# Recognizing a Leucine-Rich Patch on HPr Kinase/Phosphorylase with a Nanobody

The target is HPr kinase/phosphorylase from Methylophaga, a bacterial enzyme that adds phosphate to the carrier protein HPr and removes it again; the chain studied may be one domain of it. The binder is a nanobody, a single antibody domain that reaches its target mainly through three loops, CDR1, CDR2 and CDR3. Everything described here, structures and outcomes alike, was computed by a structure prediction model rather than measured, and real binding may differ. Residues are numbered sequentially along each chain, not by an antibody scheme.

Target: MAQAIQTNSHYGVMVCVNGSGVLISGSPGIGKSSLALQLIIEGHQLVADDVIDLTIEKNQLIGRSPSLLKSLLNTRELGTINIEHQFGPAHVTDYASLHYQLILHEKLTLDSQLEGNQSNQTILGINIPTLHLSLSNPVPVLIRLLTWLNIQQSTNDANEQLKYRQLQQIQQ

Starting nanobody: EVQLVESGGGLVQTGDSLRLSCAASGSISGVLVTAWFRQAPGKQRELVARVINDVSTDYADFAKVRFTISRDTAKQTVYLQMSSLRPEDTAVYYCAVGNTRKSYWGQGTQVTVSS

Co-folded model of the target and the binder:
Amino acid sequence: MAQAIQTNSHYGVMVCVNGSGVLISGSPGIGKSSLALQLIIEGHQLVADDVIDLTIEKNQLIGRSPSLLKSLLNTRELGTINIEHQFGPAHVTDYASLHYQLILHEKLTLDSQLEGNQSNQTILGINIPTLHLSLSNPVPVLIRLLTWLNIQQSTNDANEQLKYRQLQQIQQ
Amino acid sequence: EVQLVESGGGLVQTGDSLRLSCAASGSISGVLVTAWFRQAPGKQRELVARVINDVSTDYADFAKVRFTISRDTAKQTVYLQMSSLRPEDTAVYYCAVGNTRKSYWGQGTQVTVSS
Repeated sequence: MAQAIQTNSHYGVMVCVNGSGVLISGSPGIGKSSLALQLIIEGHQLVADDVIDLTIEKNQLIGRSPSLLKSLLNTRELGTINIEHQFGPAHVTDYASLHYQLILHEKLTLDSQLEGNQSNQTILGINIPTLHLSLSNPVPVLIRLLTWLNIQQSTNDANEQLKYRQLQQIQQ
Repeated sequence: EVQLVESGGGLVQTGDSLRLSCAASGSISGVLVTAWFRQAPGKQRELVARVINDVSTDYADFAKVRFTISRDTAKQTVYLQMSSLRPEDTAVYYCAVGNTRKSYWGQGTQVTVSS
């Protein structure tokens, strides 16, 4: 707890997508809040904007909004939006386990283009699968992110199905 | 360092009104949110009312009808007008002001509502 408290505020936007927390990182003004709004309209939940309080709880990395900023999404063109008020309580959540990170770039470097666009980054001692996306690619970021998350989710579901089948065999 | 100081709390009877005030010792740039929170003994701190961008206002359900948050930007003062007070409104009331980087909190003022 003491270690997490010392480094527990992170800049970015966090959204919960199908039960998995996604940290959206990138330079100020790069479009993180616009992407979050798109995810919210698609039925996903805002966790935190601008300031994300991260803690380790039961070996999970948990993200929350500070109480003063809860449910707020700060956008350049639409101002600050209370997502709960505008879209309802189903579009916000008090916390989520952080499972994935997306880092937005204006343009990927030549080295990144040659070495691939996925990595693992350590946040508070937890390895987080991380996707790097360029805004210069004409395919919308939303579509690329959701496709990647679906691939990650399919892998996890297969692993969970194997565990469930093994448990049922033991109990039989 | 900017400090927030609440005043106006005290002991009152059920049905009374109170006006809480919160003054800042200096200017806070880029204010996004101004709010009142409260904390009853043994309970978590909860939102009472929040002004966002000086444009929109959020109220907790218990406060929607009976409480009004307002702000006098010329005096850098935030108010909470409370009416029809009930014993369950007994709590320490905290003023808070924030931008996207930092939150400022007052030390709190006690409101006690007797039966």

The nanobody sat over a mixed patch of the target. At its center was a greasy ridge, with Leu68 and Leu69 at the end of a helix and Leu72 on the strand that follows. Around this lay more polar ground: Asn74, Thr80 and Asn82 on strands, and Asp50 in a loop.

All three loops took part. In CDR1, binder Leu32 rested on target Thr80 and binder Val33 on target Leu68. In CDR2, the side chain of binder Arg50 hydrogen-bonded to the backbone of target Leu68 and Lys70 while also lying against Leu72. Binder Ile52 covered target Leu72 and Thr80, binder Asn53 hydrogen-bonded to Thr80, and binder Asp58 hydrogen-bonded to Asn82. In CDR3, binder Ala96 met target Leu68 and binder Thr100 met target Asp50. Binder Phe37, from the framework, added contact with target Ser67 and Leu68. This design was the first baseline.

## 1. Round 1: S103I

Binder Ser103 sits in CDR3, above the leucine ridge. Its short, polar side chain made only a faint contact with target Leu68. The substitution put a larger, wholly hydrophobic isoleucine there.

S103I was predicted to improve binding and became the new baseline. Ile103 now lay against target Pro66, Leu68 and Leu69. Elsewhere, binder Leu32 moved into contact with target Asn74, and binder Arg101 with Tyr11. The likely reason is simple: a greasy side chain suits a greasy surface better than a hydroxyl does.

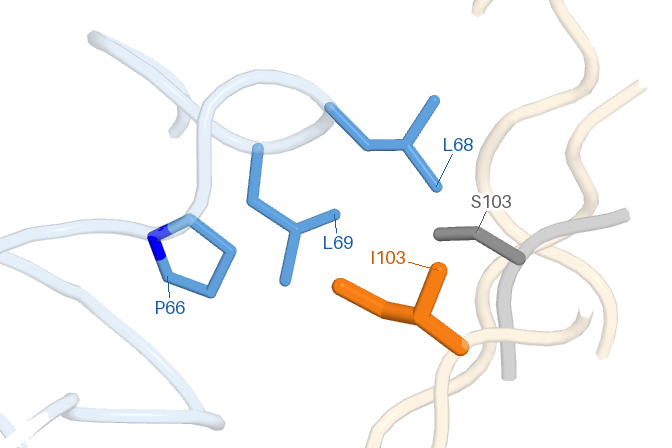
Close-up of S103I, with the old side chain in gray, the new one in orange and target residues Pro66, Leu68 and Leu69 in blue. Here and below, any dashes link polar atoms that lie close in one sampled model; the text goes by what most predictions agree on, which may be fewer bonds.

## 2. Round 2: T100P

Binder Thr100, also in CDR3, lay against target Asp50, an acidic loop residue. The substitution replaced it with proline, whose ring closes back onto the backbone.

In silico, T100P underperformed the baseline by a wide margin, and the baseline stayed as it was. The model could no longer place the nanobody with confidence, so there were no new contacts to read. Proline restricts the backbone, which may have kept CDR3 from holding its earlier shape.

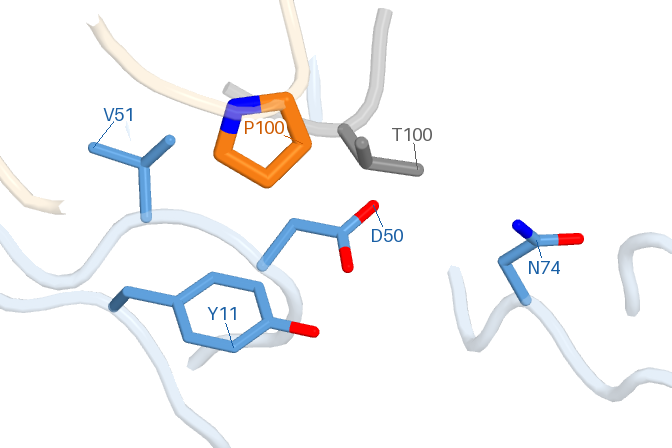
Close-up of T100P, with target residues Tyr11, Asp50, Val51 and Asn74.

## 3. Round 3: I103F

This round returned to binder Ile103, which was covering target Pro66, Leu68 and Leu69. Phenylalanine is also hydrophobic, but it is bulkier and carries a flat aromatic ring.

The change was computed to be strongly unfavorable, and Ile103 was kept. No reliable placement of the binder survived. Since the hydrophobic character was preserved, size and shape are the likelier problem: the space above the two leucines may not admit a ring.

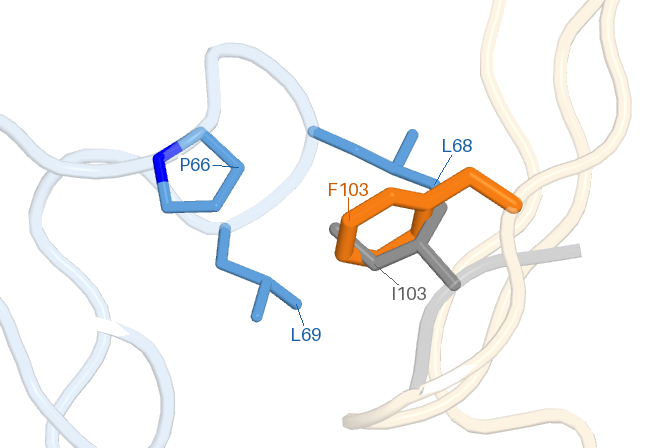
Close-up of I103F, with target residues Pro66, Leu68 and Leu69.

## 4. Round 4: L32Y + T100S

Two substitutions came together. In CDR1, binder Leu32, which touched target Asn74, became tyrosine. In CDR3, binder Thr100, still resting on target Asp50, became serine, which keeps the hydroxyl but drops a methyl group.

Predicted affinity increased, and the pair was carried forward into a new baseline. Tyr32 was modelled with a hydrogen bond to target Asp50 and with contacts to Leu69, Asn74 and Thr80, while Ser100 kept its place against Asp50. Binder Asn53 lost some packing on target Thr80. Tyrosine combines an aromatic ring with a hydroxyl, which plausibly suits a spot where leucine and polar residues meet. The two changes were not separated, however, so neither can be given the credit.

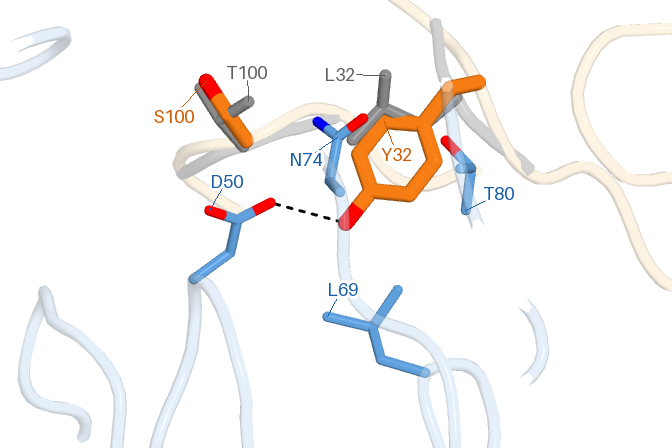
Close-up of L32Y and T100S, with target residues Asp50, Leu69, Asn74 and Thr80.

## 5. Round 5: K102V

Binder Lys102, in CDR3, only grazed target Val51. The substitution exchanged its long, charged side chain for a short hydrophobic one, which on paper might seem a natural partner for a valine.

K102V was predicted to impair binding severely, and lysine stayed in the baseline. The binder's position could not be modelled with confidence. So slight a contact does not explain so large a loss. One possibility is that this edge position favors a polar side chain.

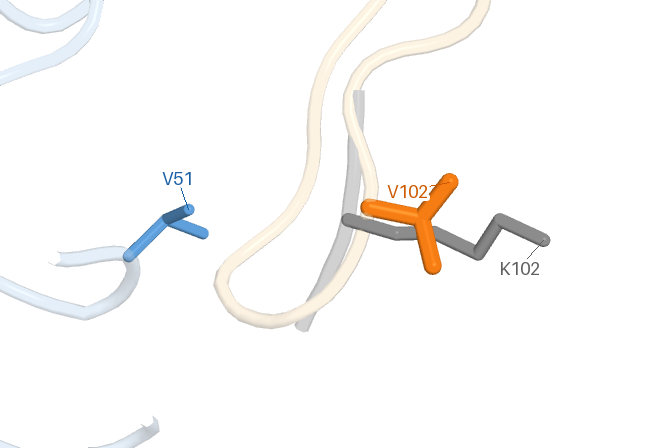
K102V laid onto the earlier design's pose, with target residue Val51.

## 6. Round 6: V33S

Binder Val33, in CDR1, was in contact with target Leu68 and Leu69. Serine is somewhat smaller and replaces hydrophobic surface with a hydroxyl.

This substitution fell far short of the baseline in silico, and Val33 was retained. The predicted pose lost its certainty, leaving no contacts to compare. The likely cause is the loss of hydrophobic surface facing two leucines, which offer a hydroxyl little in return.

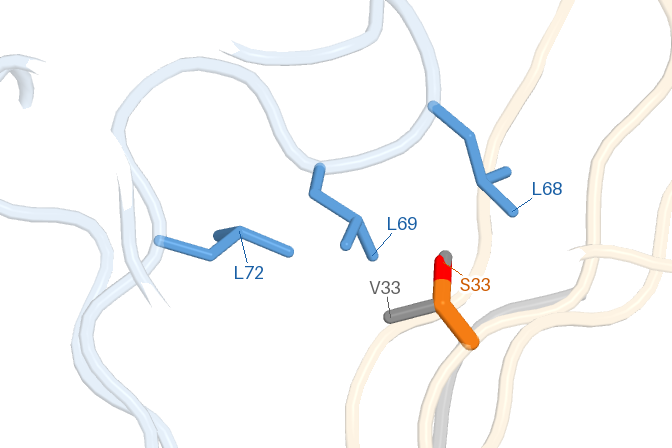
V33S laid onto the earlier design's pose, with target residues Leu68, Leu69 and Leu72.

## 7. Round 7: D58E + K102D

Binder Asp58, in CDR2, made only a light contact with target Asn82 in the current baseline, although the starting design had shown a hydrogen bond there. It became glutamate, which has the same charge on a longer side chain. Binder Lys102, near target Val51, became aspartate, reversing its charge.

The pair was predicted to bind about as well as the baseline, which therefore stood. Glu58 formed a hydrogen bond to target Asn82, and Asp102 grazed Val51 much as lysine had. The regained hydrogen bond brought no visible overall gain. The result also suggests that position 102 does not depend on a positive charge, though with two changes made at once, one could have masked the other.

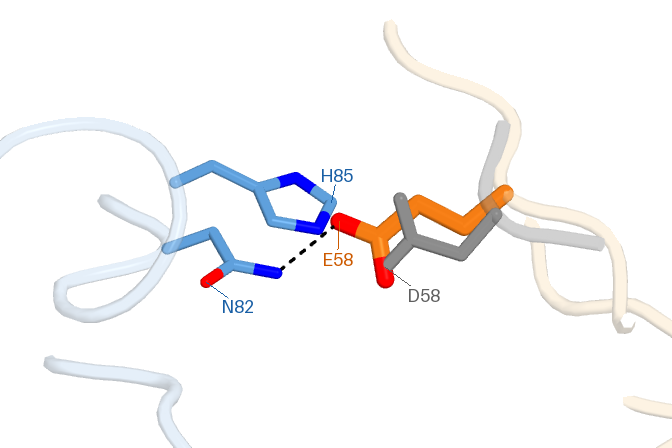
Close-up of D58E, with target residues Asn82 and His85.

## 8. Round 8: V33N + I103Y

Both substitutions fell on the leucine ridge. Binder Val33, against target Leu68 and Leu69, became asparagine, and binder Ile103, against target Pro66, Leu68 and Leu69, became tyrosine.

Together they were computed to be highly unfavorable, and the baseline did not change. Neither new side chain could be placed reliably. Both bring polar groups to a hydrophobic surface, which probably counts against them, but the round does not show how the loss divides between the two.

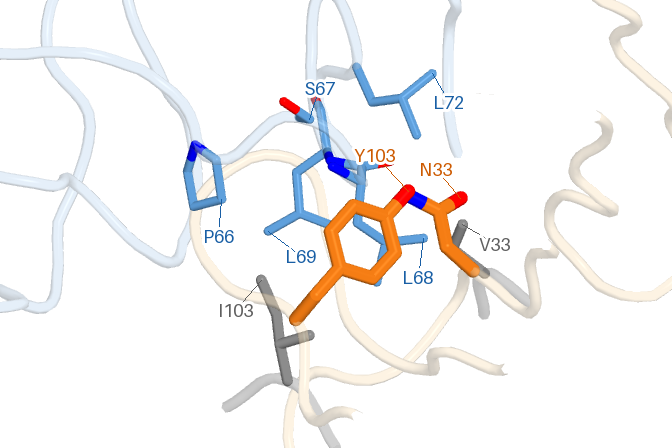
V33N and I103Y laid onto the earlier design's pose, with target residues Pro66, Ser67, Leu68, Leu69 and Leu72.

## 9. Round 9: D58L + S100G

Binder Asp58, lightly touching target Asn82, became leucine, which has no charge and cannot hydrogen-bond through its side chain. Binder Ser100, resting on target Asp50, became glycine, which has no side chain beyond a hydrogen.

Predicted affinity decreased sharply, and both original residues remained. No dependable pose emerged. A greasy leucine is a poor match for a polar asparagine, and glycine gives up the side-chain contact with Asp50; either loss, or both, could lie behind the result.

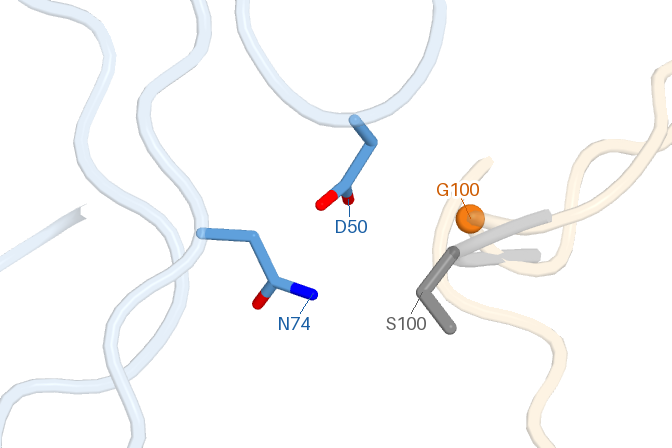
S100G laid onto the earlier design's pose, with target residues Asp50 and Asn74.

## 10. Round 10: K102Q

Binder Lys102, at the edge of the interface near target Val51, was replaced by glutamine, which is polar but uncharged.

The predicted outcome was level with the baseline, so lysine was kept. Gln102 made the same faint contact with Val51. This fits the idea that the position accepts polar side chains whatever their charge.

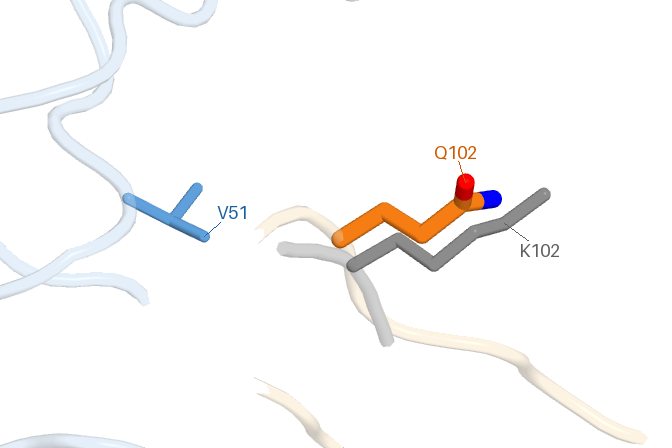
Close-up of K102Q, with target residue Val51.

## 11. Round 11: I103P

Binder Ile103 again covered target Pro66, Leu68 and Leu69. Proline is hydrophobic too, but smaller and more rigid.

I103P underperformed in silico by a large margin, leaving isoleucine in place. Confidence in the pose collapsed. A smaller side chain would cover less of the ridge, and the constrained backbone may have disturbed CDR3 as well.

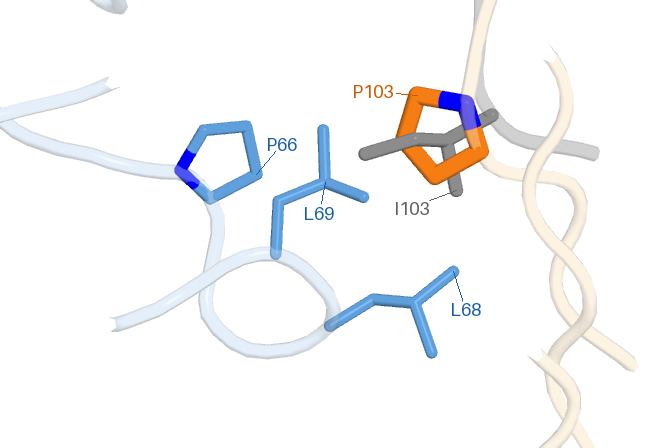
Close-up of I103P, with target residues Pro66, Leu68 and Leu69.

## 12. Round 12: V33A + S100G

Binder Val33, on target Leu68 and Leu69, was cut back to alanine, which is hydrophobic but small. Binder Ser100, on target Asp50, became glycine.

The combination was predicted to impair binding greatly, and the baseline held. Its contacts could not be assigned with any confidence. Both changes remove side-chain bulk from the interface, a reasonable explanation for the loss, though their shares remain unknown.

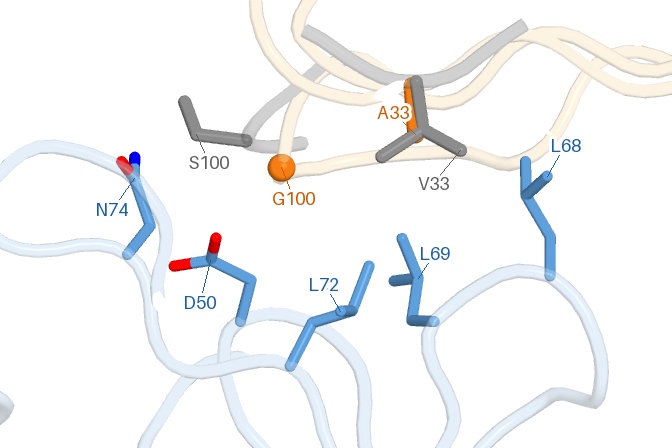
Close-up of V33A and S100G, with target residues Asp50, Leu68, Leu69, Leu72 and Asn74.

## 13. Round 13: V97H

Binder Val97, in CDR3, brushed target Leu68 without settling on it. Histidine is larger, more polar and aromatic.

V97H was computed to be neither better nor worse in any clear way, and valine was kept. His97 had the same marginal contact with Leu68. A side chain that contributes little in the model probably leaves little to lose or gain.

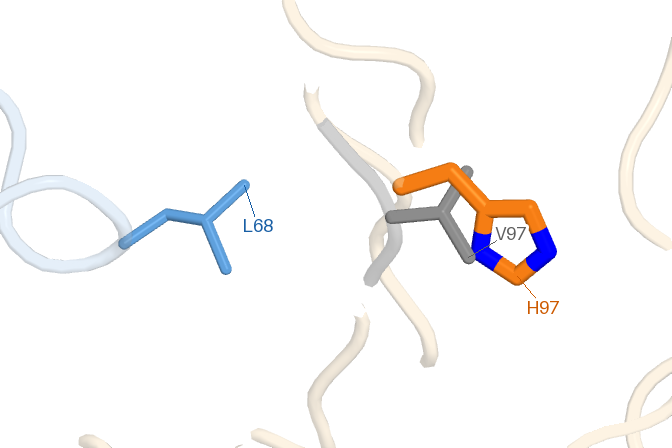
Close-up of V97H, with target residue Leu68.

## 14. Round 14: T34M

Binder Thr34 lies in CDR1, next to Val33, but had no lasting contact with the target. The substitution gave it methionine, which is longer and more hydrophobic.

T34M outperformed the baseline in silico and replaced it. Met34 had no steady contact with the target either, so the interface does not explain the gain. Nanobodies often carry a buried methionine at this point, and it may help by steadying CDR1 from within.

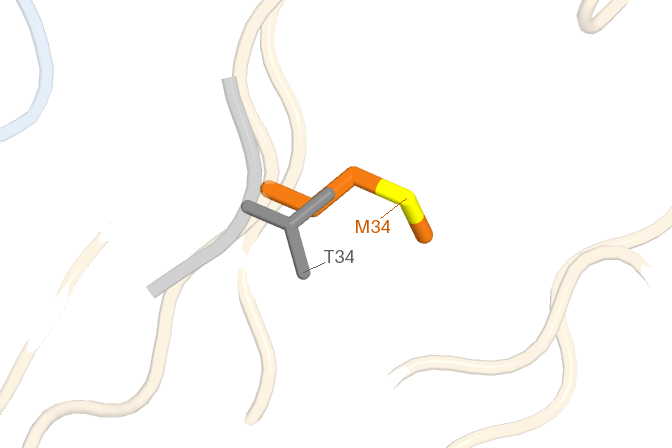
Close-up of T34M, with no target residue near enough to be drawn.

## 15. Round 15: A96W + I103L

Binder Ala96, in CDR3, touched target Leu68 and became tryptophan, the largest of the side chains. Binder Ile103, on target Pro66, Leu68 and Leu69, became leucine, similar in size but branched differently.

The pair was predicted to be far worse than the baseline, which was left unchanged. The model gave no trustworthy arrangement. Crowding by tryptophan is a plausible cause, but the leucine was never tried alone and cannot be cleared.

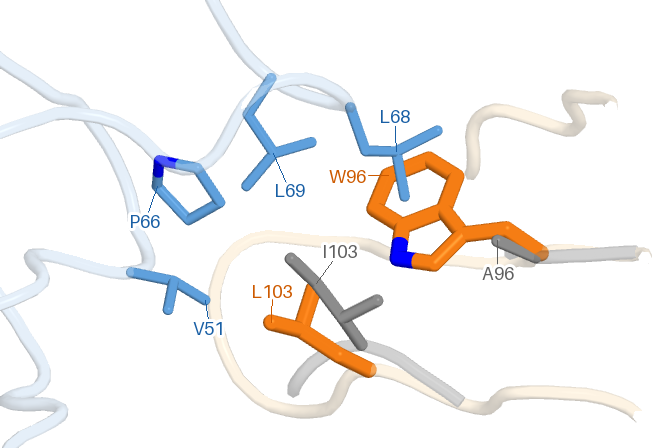
A96W and I103L laid onto the earlier design's pose, with target residues Val51, Pro66, Leu68 and Leu69.

## The final design

The best design overall was the baseline set in round 14. It carried S103I, L32Y, T100S and T34M, and was predicted to bind far better than the starting nanobody.

Final nanobody: EVQLVESGGGLVQTGDSLRLSCAASGSISGVYVMAWFRQAPGKQRELVARVINDVSTDYADFAKVRFTISRDTAKQTVYLQMSSLRPEDTAVYYCAVGNSRKIYWGQGTQVTVSS

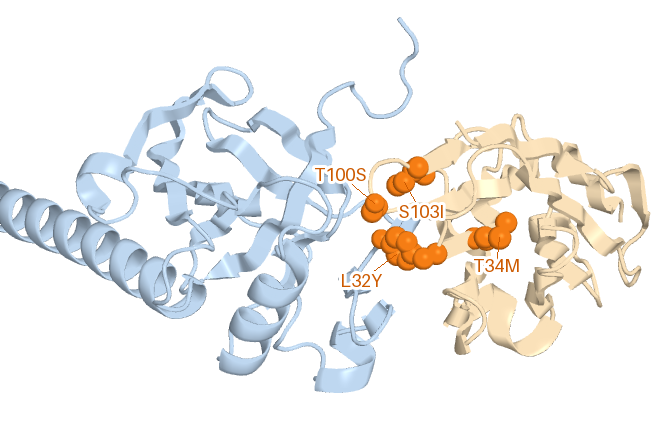
The whole final complex, with the target in pale blue, the binder in pale orange and the side chains that differ from the start as orange spheres.

## What this target wants from a binder

The predictions favor a binder that covers target Leu68 and Leu69 with closely fitted hydrophobic side chains and meets the surrounding rim with polar ones. Binder position 103 favored isoleucine: serine made little contact, while phenylalanine and proline each failed alone. Tyrosine and leucine failed only in company, so they remain in doubt. Position 33 favored valine. Serine failed there alone, and asparagine and alanine failed alongside other changes.

Near target Asp50, tyrosine at binder position 32 and serine at 100 did well as a pair. Proline at 100 is best avoided, and glycine there is suspect. At position 58, an acidic residue facing target Asn82 is the safer choice, since leucine appeared only in a failed pair. Position 102 tolerated lysine and glutamine, and aspartate within a pair, but not valine. Position 97 was indifferent to the one change tried, and tryptophan at 96 is a risk not yet isolated.

Binder Arg50, Ile52, Asn53 and Phe37 kept their contacts from start to finish but were never varied, so their importance is inferred from the modelled contacts alone. Methionine at position 34 is a reminder that a residue can matter in the predictions without touching the target.